The target is the anaerobic ribonucleoside-triphosphate reductase-activating protein from Eubacteriales, or possibly one domain of it.

Target sequence: MNWAEIKTNDIANGEGVRTSLFVSGCRHHCKNCFNSITWDFGYGNLFTEETMEEIFDSVDHDWINGITLLGGEPFEPENQKVLVPFLVMFREKFPNKNVWCYTGFTFEEILGTTEPKSRAATDISKEMLSLIDVLVDGPFIEDLHSITLKFRGSSNQRIIDIKKTAEQKKIVLYLE

Starting nanobody, numbered sequentially along the chain: EVQLVESGGGLVQAGGSLRLSCVASGITVSRRWMAWYRQPPGNERDWVATILRDHTLYADSVKGRFTVSRDNAKNTLYLQMNSLEPEDTATYYCWDNSTNIWGQGTLVTVSS

A model of the two together, with the target as the first chain:
């Protein structure tokens, strides 16, 4: 997996102050995508253990609430295989910090309950979901864009509380 | 120069066991982010297991049957494969995260 950008002290991509990881690689190719340069899986730098430690150092402050995954598509199968081990390490080192993830897939696609089965539904996709606190799901749709939306680009997107959704066995929104 | 060399593949009957070795040179395997992948005949390369420091992760298809480990004195990563099934037939590859280097692979054939 490659990454395009790491933003420290980011207040734009999730609630609170965060380190945001912009991954590379996306097959969605949405019209007017905010991050179209990140479509290329080869764009940017290789994600390594040194990259992981850099992120850990960046969040190791009391004012940092957690990390955000976005950029290209975090749930591309190639990216899941790198992000899962990283998130396991993050959760172990920082159990009191949270994880936000932006995805162009829907929660249902990631669970593998859609027809045809989505490429996002891998043998590790449910583990990846379990390592995320807040999922902002769904594709960006320009016709549904509003400047009044908080932490999402278009009104079709949902801000899902993953833990409460799992506990209640129905979609529970973190924010409306 | 970093090199990874897999060995220990071969023909085994279903229910049998094999231990694969990945000998590293140019890096020290201790605590490193490394993984095993496999490529079944005529298919894409699939993730099998990851080791990062003291943590191991496994694909659902191998969980409970396969164990990844390392011997730091021999600079070697292992994959212990138990209760082998015909679906485990593949070329097995060792991978190092930091260098993005792959081994050349070792063939495992599981007969019914």
């Amino acid at each position: 997996m490659n990454w395009a950008e790491i933003k420290t002290n980011d207040i734009a991509n999730g609630e609170g102050v965060r380190t945001s990881l912009f991954v590379s690689g996306c097959r969605h190719h949405c019209k007017n995508c905010f991050n179209s340069i990140t479509w290329d899986f080869g764009y940017g730098n290789l994600f390594t253990e040194e990259t992981m430690e850099e992120i850990f150092d960046s969040v190791d402050h009391d004012w940092i609430n957690g990390i955000t995954l976005l950029g290209g598509e975090p749930f591309e199968p190639e990216n899941q295989k790198v992000l899962v081990p990283f998130l396991v390490m993050f959760r172990e080192k920082f159990p009191n910090k949270n994880v936000w993830c932006y995805t162009g897939f829907t929660f249902e696609e990631i669970l593998g309950t859609t027809e045809p089965k989505s490429r996002a539904a891998t043998d590790i996709s449910k583990e990846m979901l379990s390592l995320i606190d807040v999922l902002v799901d769904g594709p960006f749709i320009e016709d549904l864009h509003s400047i009044t939306l908080k932490f999402r680009g278009s009104s079709n997107q949902r801000i899902i509380d993953i833990k409460k959704t799992a506990e209640q066995k129905k979609i529970v929104l973190y924010l409306e | 120069e970093v090199q990874l060399v897999e060995s220990g593949g071969g023909l085994v009957q279903a229910g049998g066991s094999l231990r694969l070795s990945c000998v590293a040179s140019g890096i020290t395997v201790s605590r490193r982010w490394m993984a095993w992948y496999r490529q079944p005949p005529g298919n894409e390369r699939d993730w099998v297991a990851t080791i990062l420091r003291d943590h191991t992760l496994y694909a659902d298809s191998v969980k409970g049957r396969f164990t990844v480990s390392r011997d730091n004195a021999k600079n070697t990563l292992y994959l212990q494969m138990n209760s082998l099934e015909p679906e485990d037939t593949a070329t097995y590859y060792c991978w190092d995260n930091s260098t993005n280097i792959w081994g050349q692979g070792t063939l495992v054939t599981v007969s019914s």

All structures came from modelling, and the effects on binding were predicted from those models rather than measured.

## Trial 1: W33Q

W33Q, in CDR1, was predicted to impair binding severely. Trp33 had rested against the target's Phe47, Thr48, Val82 and Pro85, whereas the mutant could not be placed reliably. Polar glutamine was probably a poor match for this largely nonpolar patch. The starting design remained the parent.

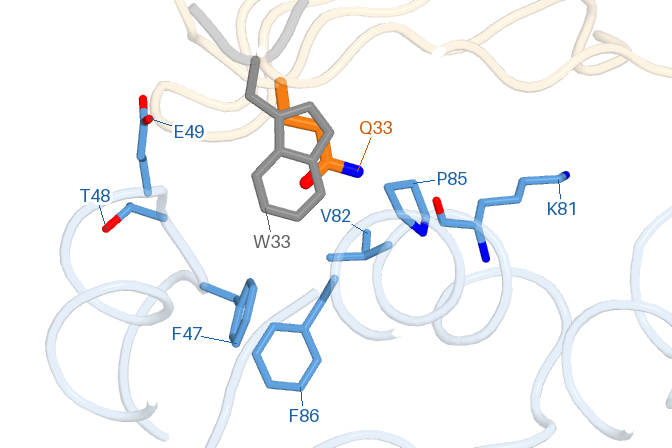
W33Q near the target's Phe47, Val82 and Pro85, with the old side chain gray, the new one orange and target residues blue. Dashes in these pictures mark polar contacts in a single prediction; the description keeps to bonds found in a majority of the models.

## Trial 2: R53K

With R53K in CDR2, computed binding was essentially unchanged. Arg53 had formed salt bridges with the target's Glu49 and Glu53. Lysine kept the pairing with Glu53 and traded the other for packing against Met89, apparently an even exchange. The mutation was not kept.

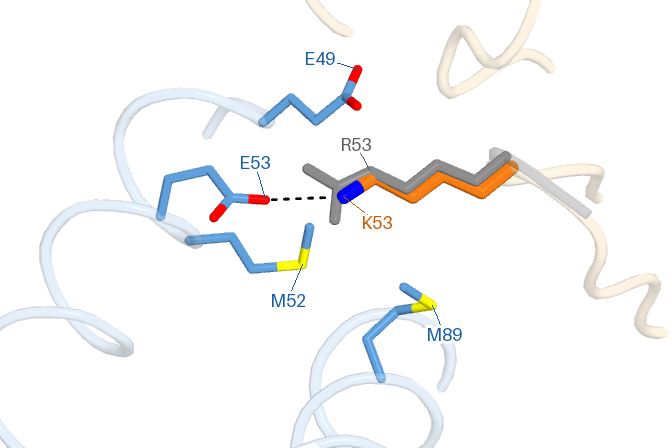
R53K beside the target's Glu49, Glu53 and Met89.

## Trial 3: R53G/L57F

The CDR2 mutations R53G/L57F gave a better predicted binder, which became the parent. Leu57 had touched Val84 and Pro85 on a target helix, and the larger phenylalanine also reached Val88. Glycine gave up the salt bridges of Arg53, and the binder's His55 lost contact with Met89, but Trp33 and Ser98 gained hydrogen bonds to the target's Glu49. Broader nonpolar packing may have helped, although neither mutation was tested alone.

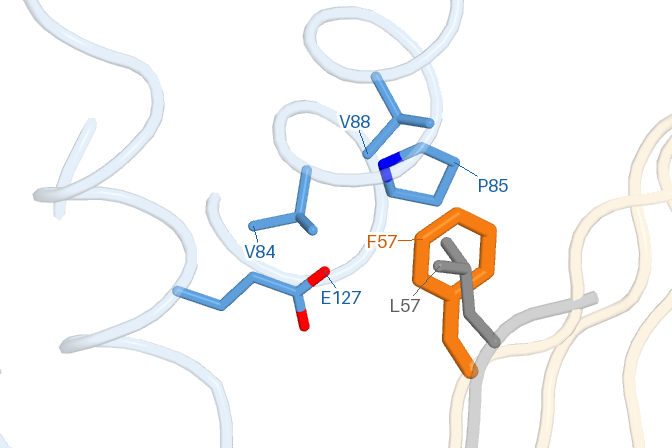
L57F against the target's Val84, Pro85 and Val88.

## Trial 4: F57L/S98R

F57L/S98R sent computed binding sharply down. In CDR3, Arg98 replaced serine's hydrogen bond to the target's Glu49 with salt bridges to Glu49 and Glu50. Meanwhile, Leu57 no longer reached Val88, and the binder's Asp60 lost a backbone hydrogen bond to the target's Asp123. The new charge pairs did not rescue the design, and the parent stood.

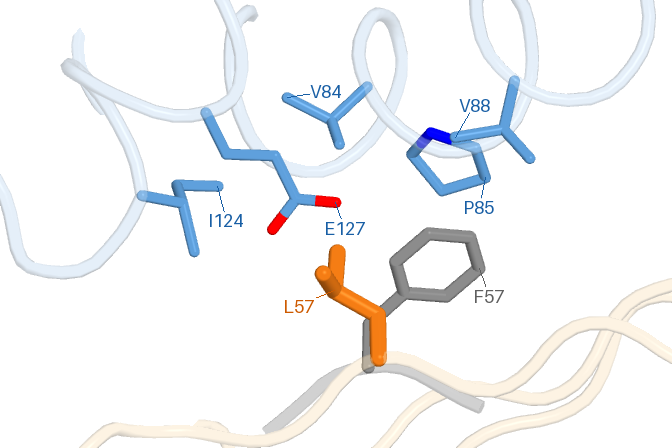
F57L near the target's Val84, Pro85 and Val88.

## Trial 5: W33M

W33M was predicted to boost binding and was carried forward. Methionine gave up tryptophan's packing against the target's Phe47, Thr48 and Glu49, but held on to Val82, Pro85 and the backbone hydrogen bond to Glu49. The binder's Phe57 now also reached Ile124 and Glu127, while Asn97 shifted its hydrogen bond with Glu49 off that residue's backbone. A slimmer, flexible, nonpolar side chain may have let the nanobody settle more closely elsewhere.

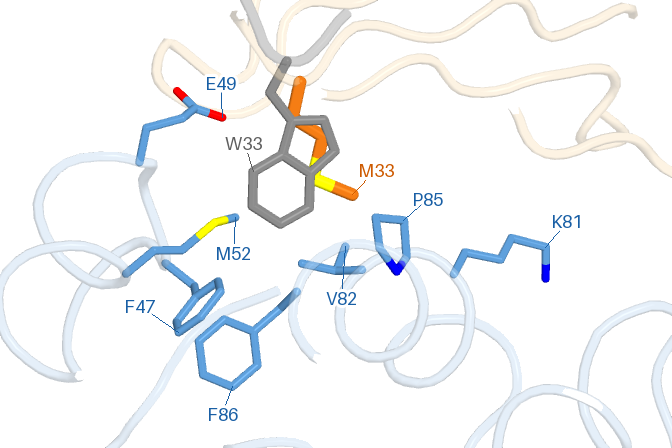
W33M among the target's Phe47, Glu49, Val82 and Pro85.

## Trial 6: M33F/H55A

M33F/H55A made a much poorer predicted binder, with no dependable binding orientation, and was dropped. Alanine could supply neither the packing of CDR2's His55 against the target's Val88 nor its hydrogen bond to Glu92. The rigid phenylalanine may also have fitted badly, but since tryptophan was tolerated at position 33, bulk alone was an unlikely cause.

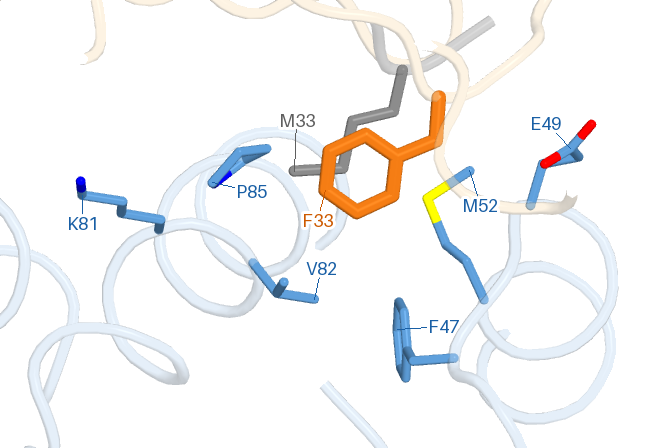
M33F near the target's Glu49, Val82 and Pro85.

## Trial 7: M33W/N97R

Computed binding went down with M33W/N97R, so the parent was retained. Tryptophan again spread toward the target's Phe47 and Thr48, while the binder's Phe57 lost Ile124 and Glu127, reversing the gain seen in trial 5. Framework residue Trp47 also lost Ile124. In CDR3, Arg97 kept asparagine's hydrogen bond to the target's Phe47 backbone and added packing, but not the bond to Glu49, whose negative charge now lay near the binder's Asp96. Extra bulk on one side may have pulled the other side away.

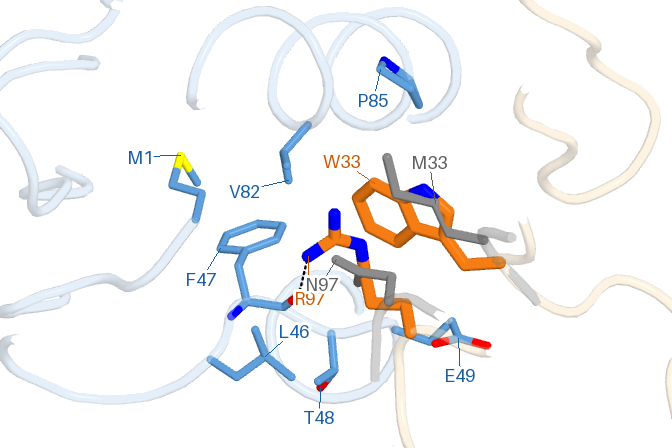
M33W/N97R beside the target's Phe47, Thr48, Glu49 and Val82.

## Trial 8: R32N

R32N, in CDR1, was predicted to diminish binding greatly and was set aside. Both arginine and asparagine only grazed the target's Glu49, so direct contact explained little. However, the binder's Phe57 lost Ile124 and Glu127, and Asn97 lost its hydrogen bond to Glu49. The positive charge may have helped position the nanobody beside this acidic residue.

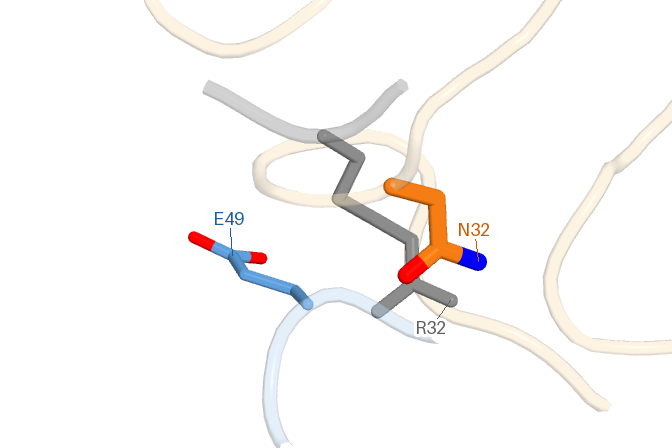
R32N near the target's Glu49.

## Trial 9: F57Y

F57Y caused a steep fall in computed binding and was not adopted. Phe57 had nestled among the target's Val84, Pro85, Val88, Ile124 and Glu127, but the tyrosine variant yielded no trustworthy complex. The added hydroxyl may have pointed where it had neither room nor a hydrogen-bond partner.

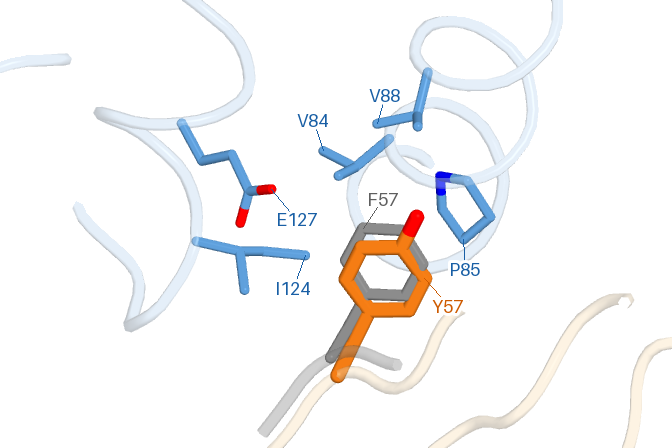
F57Y among the target's Val84, Pro85, Val88, Ile124 and Glu127.

## Trial 10: G53R/F57W

G53R/F57W was predicted to improve binding, and this variant became the parent. Where glycine had made no lasting contact, Arg53 formed a salt bridge with the target's Glu53 and lay against Met89, which the binder's His55 also regained. Trp57 lost Ile124 but still covered Val84, Pro85 and Val88, and it hydrogen-bonded to Glu127. Unlike tyrosine, tryptophan may have presented its polar group in a usable direction.

The binder's Leu52 lost contact with the target's Met52, and Asn97 lost its bond to Glu49. The net gain could not be assigned to either mutation alone.

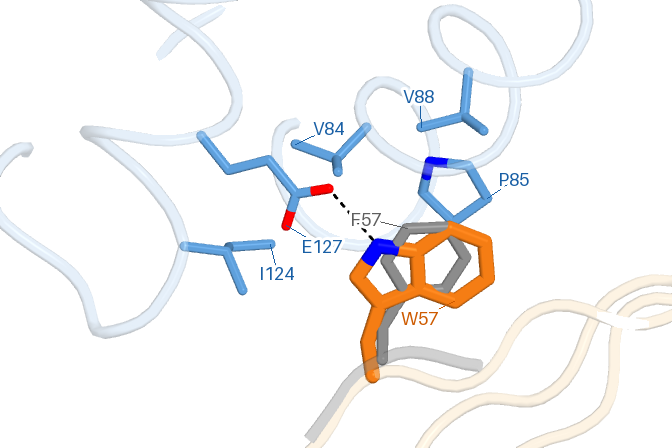
F57W beside the target's Val84, Pro85, Val88 and Glu127.

## Trial 11: L52G

L52G, in CDR2, was a far poorer predicted binder and was discarded. Leu52 had covered the target's Pro85 and Met89, and without it the model found no convincing fit. Glycine probably left a gap over this nonpolar surface and may have loosened the loop.

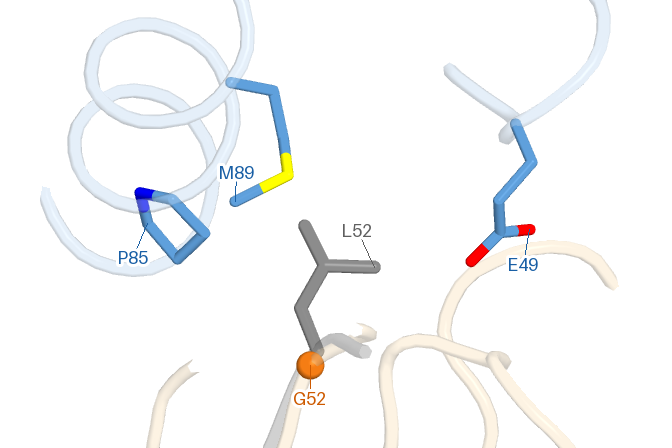
L52G, overlaid on the parent's pose, near the target's Pro85 and Met89.

## Trial 12: N97L

With N97L, computed binding dropped heavily, leaving the parent in place. Leucine packed against the target's Thr48 and Val82 but could not reproduce asparagine's hydrogen bond to the Phe47 backbone. This exposed stretch of loop backbone seemed to need a polar partner more than added packing.

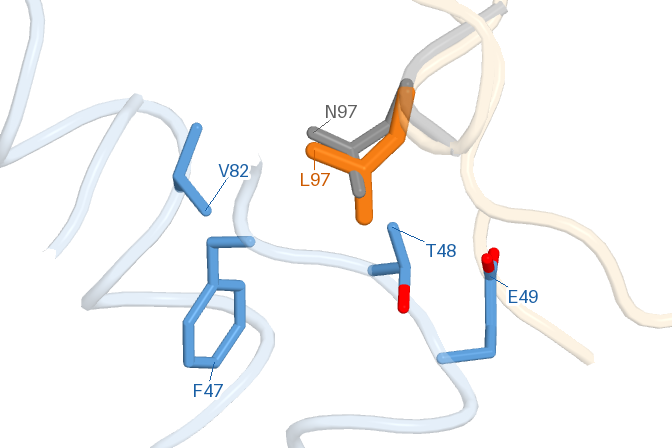
N97L near the target's Phe47, Thr48 and Val82.

## Trial 13: M33V/T99F

M33V/T99F was predicted to impair binding badly, gave no reliable pose and was not kept. Short, branched valine may have failed to reach the target's Val82 and Pro85 as methionine had. In CDR3, Thr99 had only brushed the target's Leu46, and phenylalanine may have crowded that edge. Either change could have been responsible.

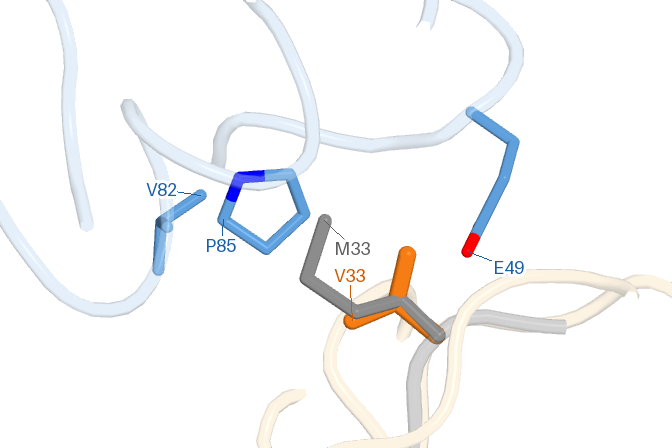
M33V, overlaid on the parent's pose, near the target's Glu49, Val82 and Pro85.

## Trial 14: R32K

R32K left predicted binding about level, and the parent stayed. Lysine turned arginine's marginal contact with the target's Glu49 into a salt bridge, while the binder's Ser98 lost its hydrogen bond to the Glu49 backbone. These changes may have offset each other, and the positive charge was preserved.

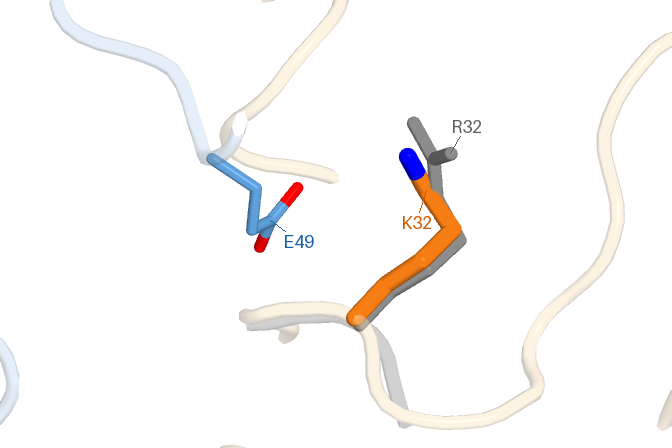
R32K beside the target's Glu49.

## Trial 15: R53L/S98T

R53L/S98T was predicted to diminish binding markedly, and the variant, which could not be positioned with confidence, was dropped. Leucine removed the salt bridge to the target's Glu53, though an earlier parent had managed without it using glycine. Threonine added a methyl group where Ser98 had fitted against the target's Thr48 and bonded to the Glu49 backbone. Crowding there, or leucine beside acidic residues, could have been the cause.

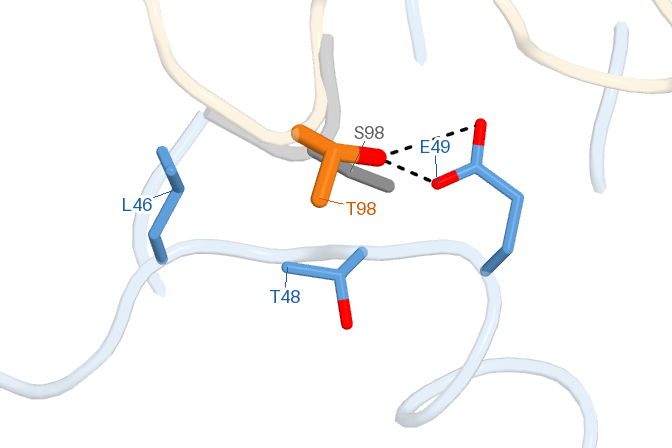
S98T near the target's Leu46, Thr48 and Glu49.

## Trial 16: M33K/S98H

Computed binding fell a long way with M33K/S98H, which produced no credible complex and was not pursued. Lysine brought a charge to the site where methionine had met the target's Val82 and Pro85. Histidine put a ring in place of the small serine beside Thr48 and Glu49. Both were plausible misfits, and their effects could not be separated.

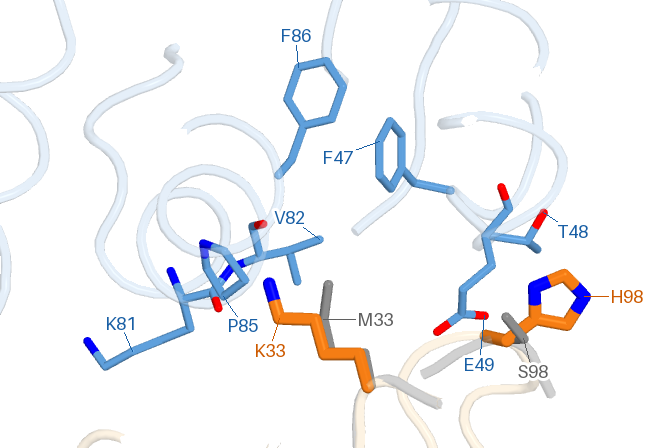
M33K/S98H, overlaid on the parent's pose, near the target's Thr48, Glu49, Val82 and Pro85.

## Trial 17: R32M

R32M gave a poorer predicted binder and was not carried forward. Like arginine, methionine scarcely met the target's Glu49, so the contacts did not explain the decline. With lysine tolerated and asparagine harmful, the result suggested that positive charge mattered here even without close contact.

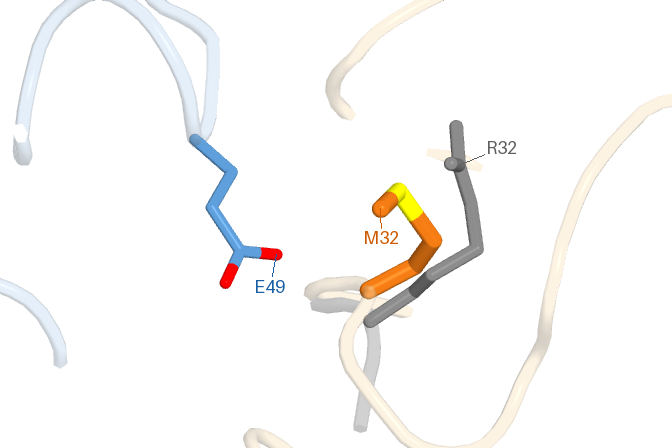
R32M near the target's Glu49.

## Trial 18: M33K/N100L

M33K/N100L was predicted to impair binding strongly, and the parent was kept. No dependable pose emerged. Lysine again displaced methionine from the target's Val82 and Pro85, while leucine replaced CDR3's Asn100, which had leaned on Leu46. Both designs containing Lys33 fared badly, which made a buried charge a likely suspect, although it was never tested alone.

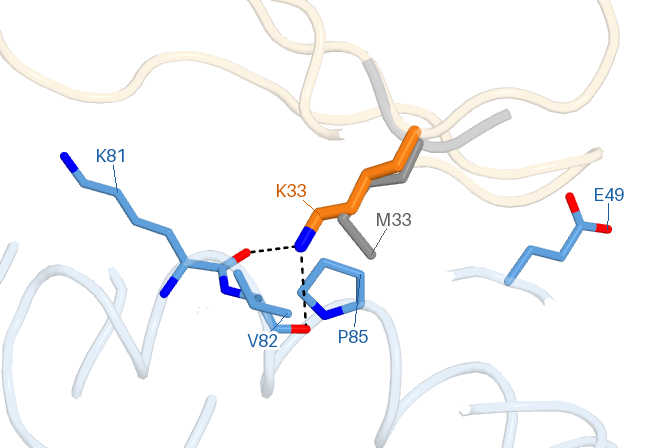
M33K near the target's Glu49, Lys81, Val82 and Pro85.

## The resulting design

The best design came from trial 10. It was a far better predicted binder than the start, with a confidently modelled interface. Because Arg53 had been removed and then restored, its net change was W33M/L57W.

Final sequence: EVQLVESGGGLVQAGGSLRLSCVASGITVSRRMMAWYRQPPGNERDWVATILRDHTWYADSVKGRFTVSRDNAKNTLYLQMNSLEPEDTATYYCWDNSTNIWGQGTLVTVSS

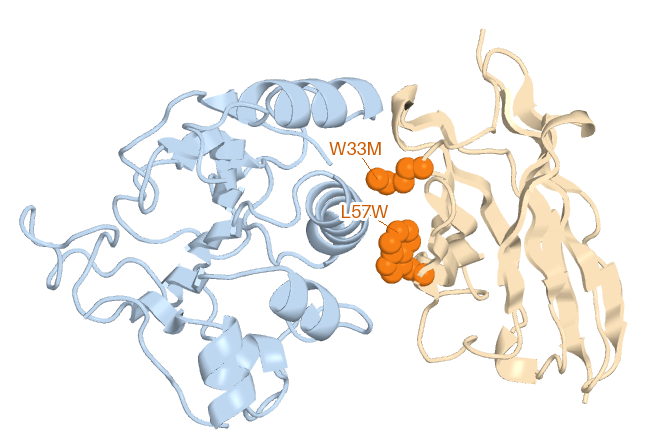
The final complex, with the target pale blue, the binder pale orange and the side chains that differ from the start as orange spheres.

## What the predictions favor

The predictions favor nonpolar cover for the target helix bearing Val82, Val84, Pro85, Val88 and Met89. On the binder, this means a flexible methionine at position 33, leucine at 52, and phenylalanine or tryptophan at 57, where tryptophan can also hydrogen-bond to the target's Glu127. Framework Trp47 adds packing against the target's Lys81 and Ile124.

Around that core, they favor polar partners. Binder position 32 suits arginine or lysine near the target's Glu49, and a positive residue at 53 can pair with Glu53, although it is not essential. The best design also uses His55 to bond with the target's Glu92, and Asn97 and Ser98 to bond with the backbone of Phe47 and Glu49.

The predictions argue against glutamine at binder position 33, glycine at 52, tyrosine at 57, leucine at 97 and loss of the charge at 32. Lysine at 33 and larger residues at 98 also look unfavorable, though they were tried only alongside other mutations.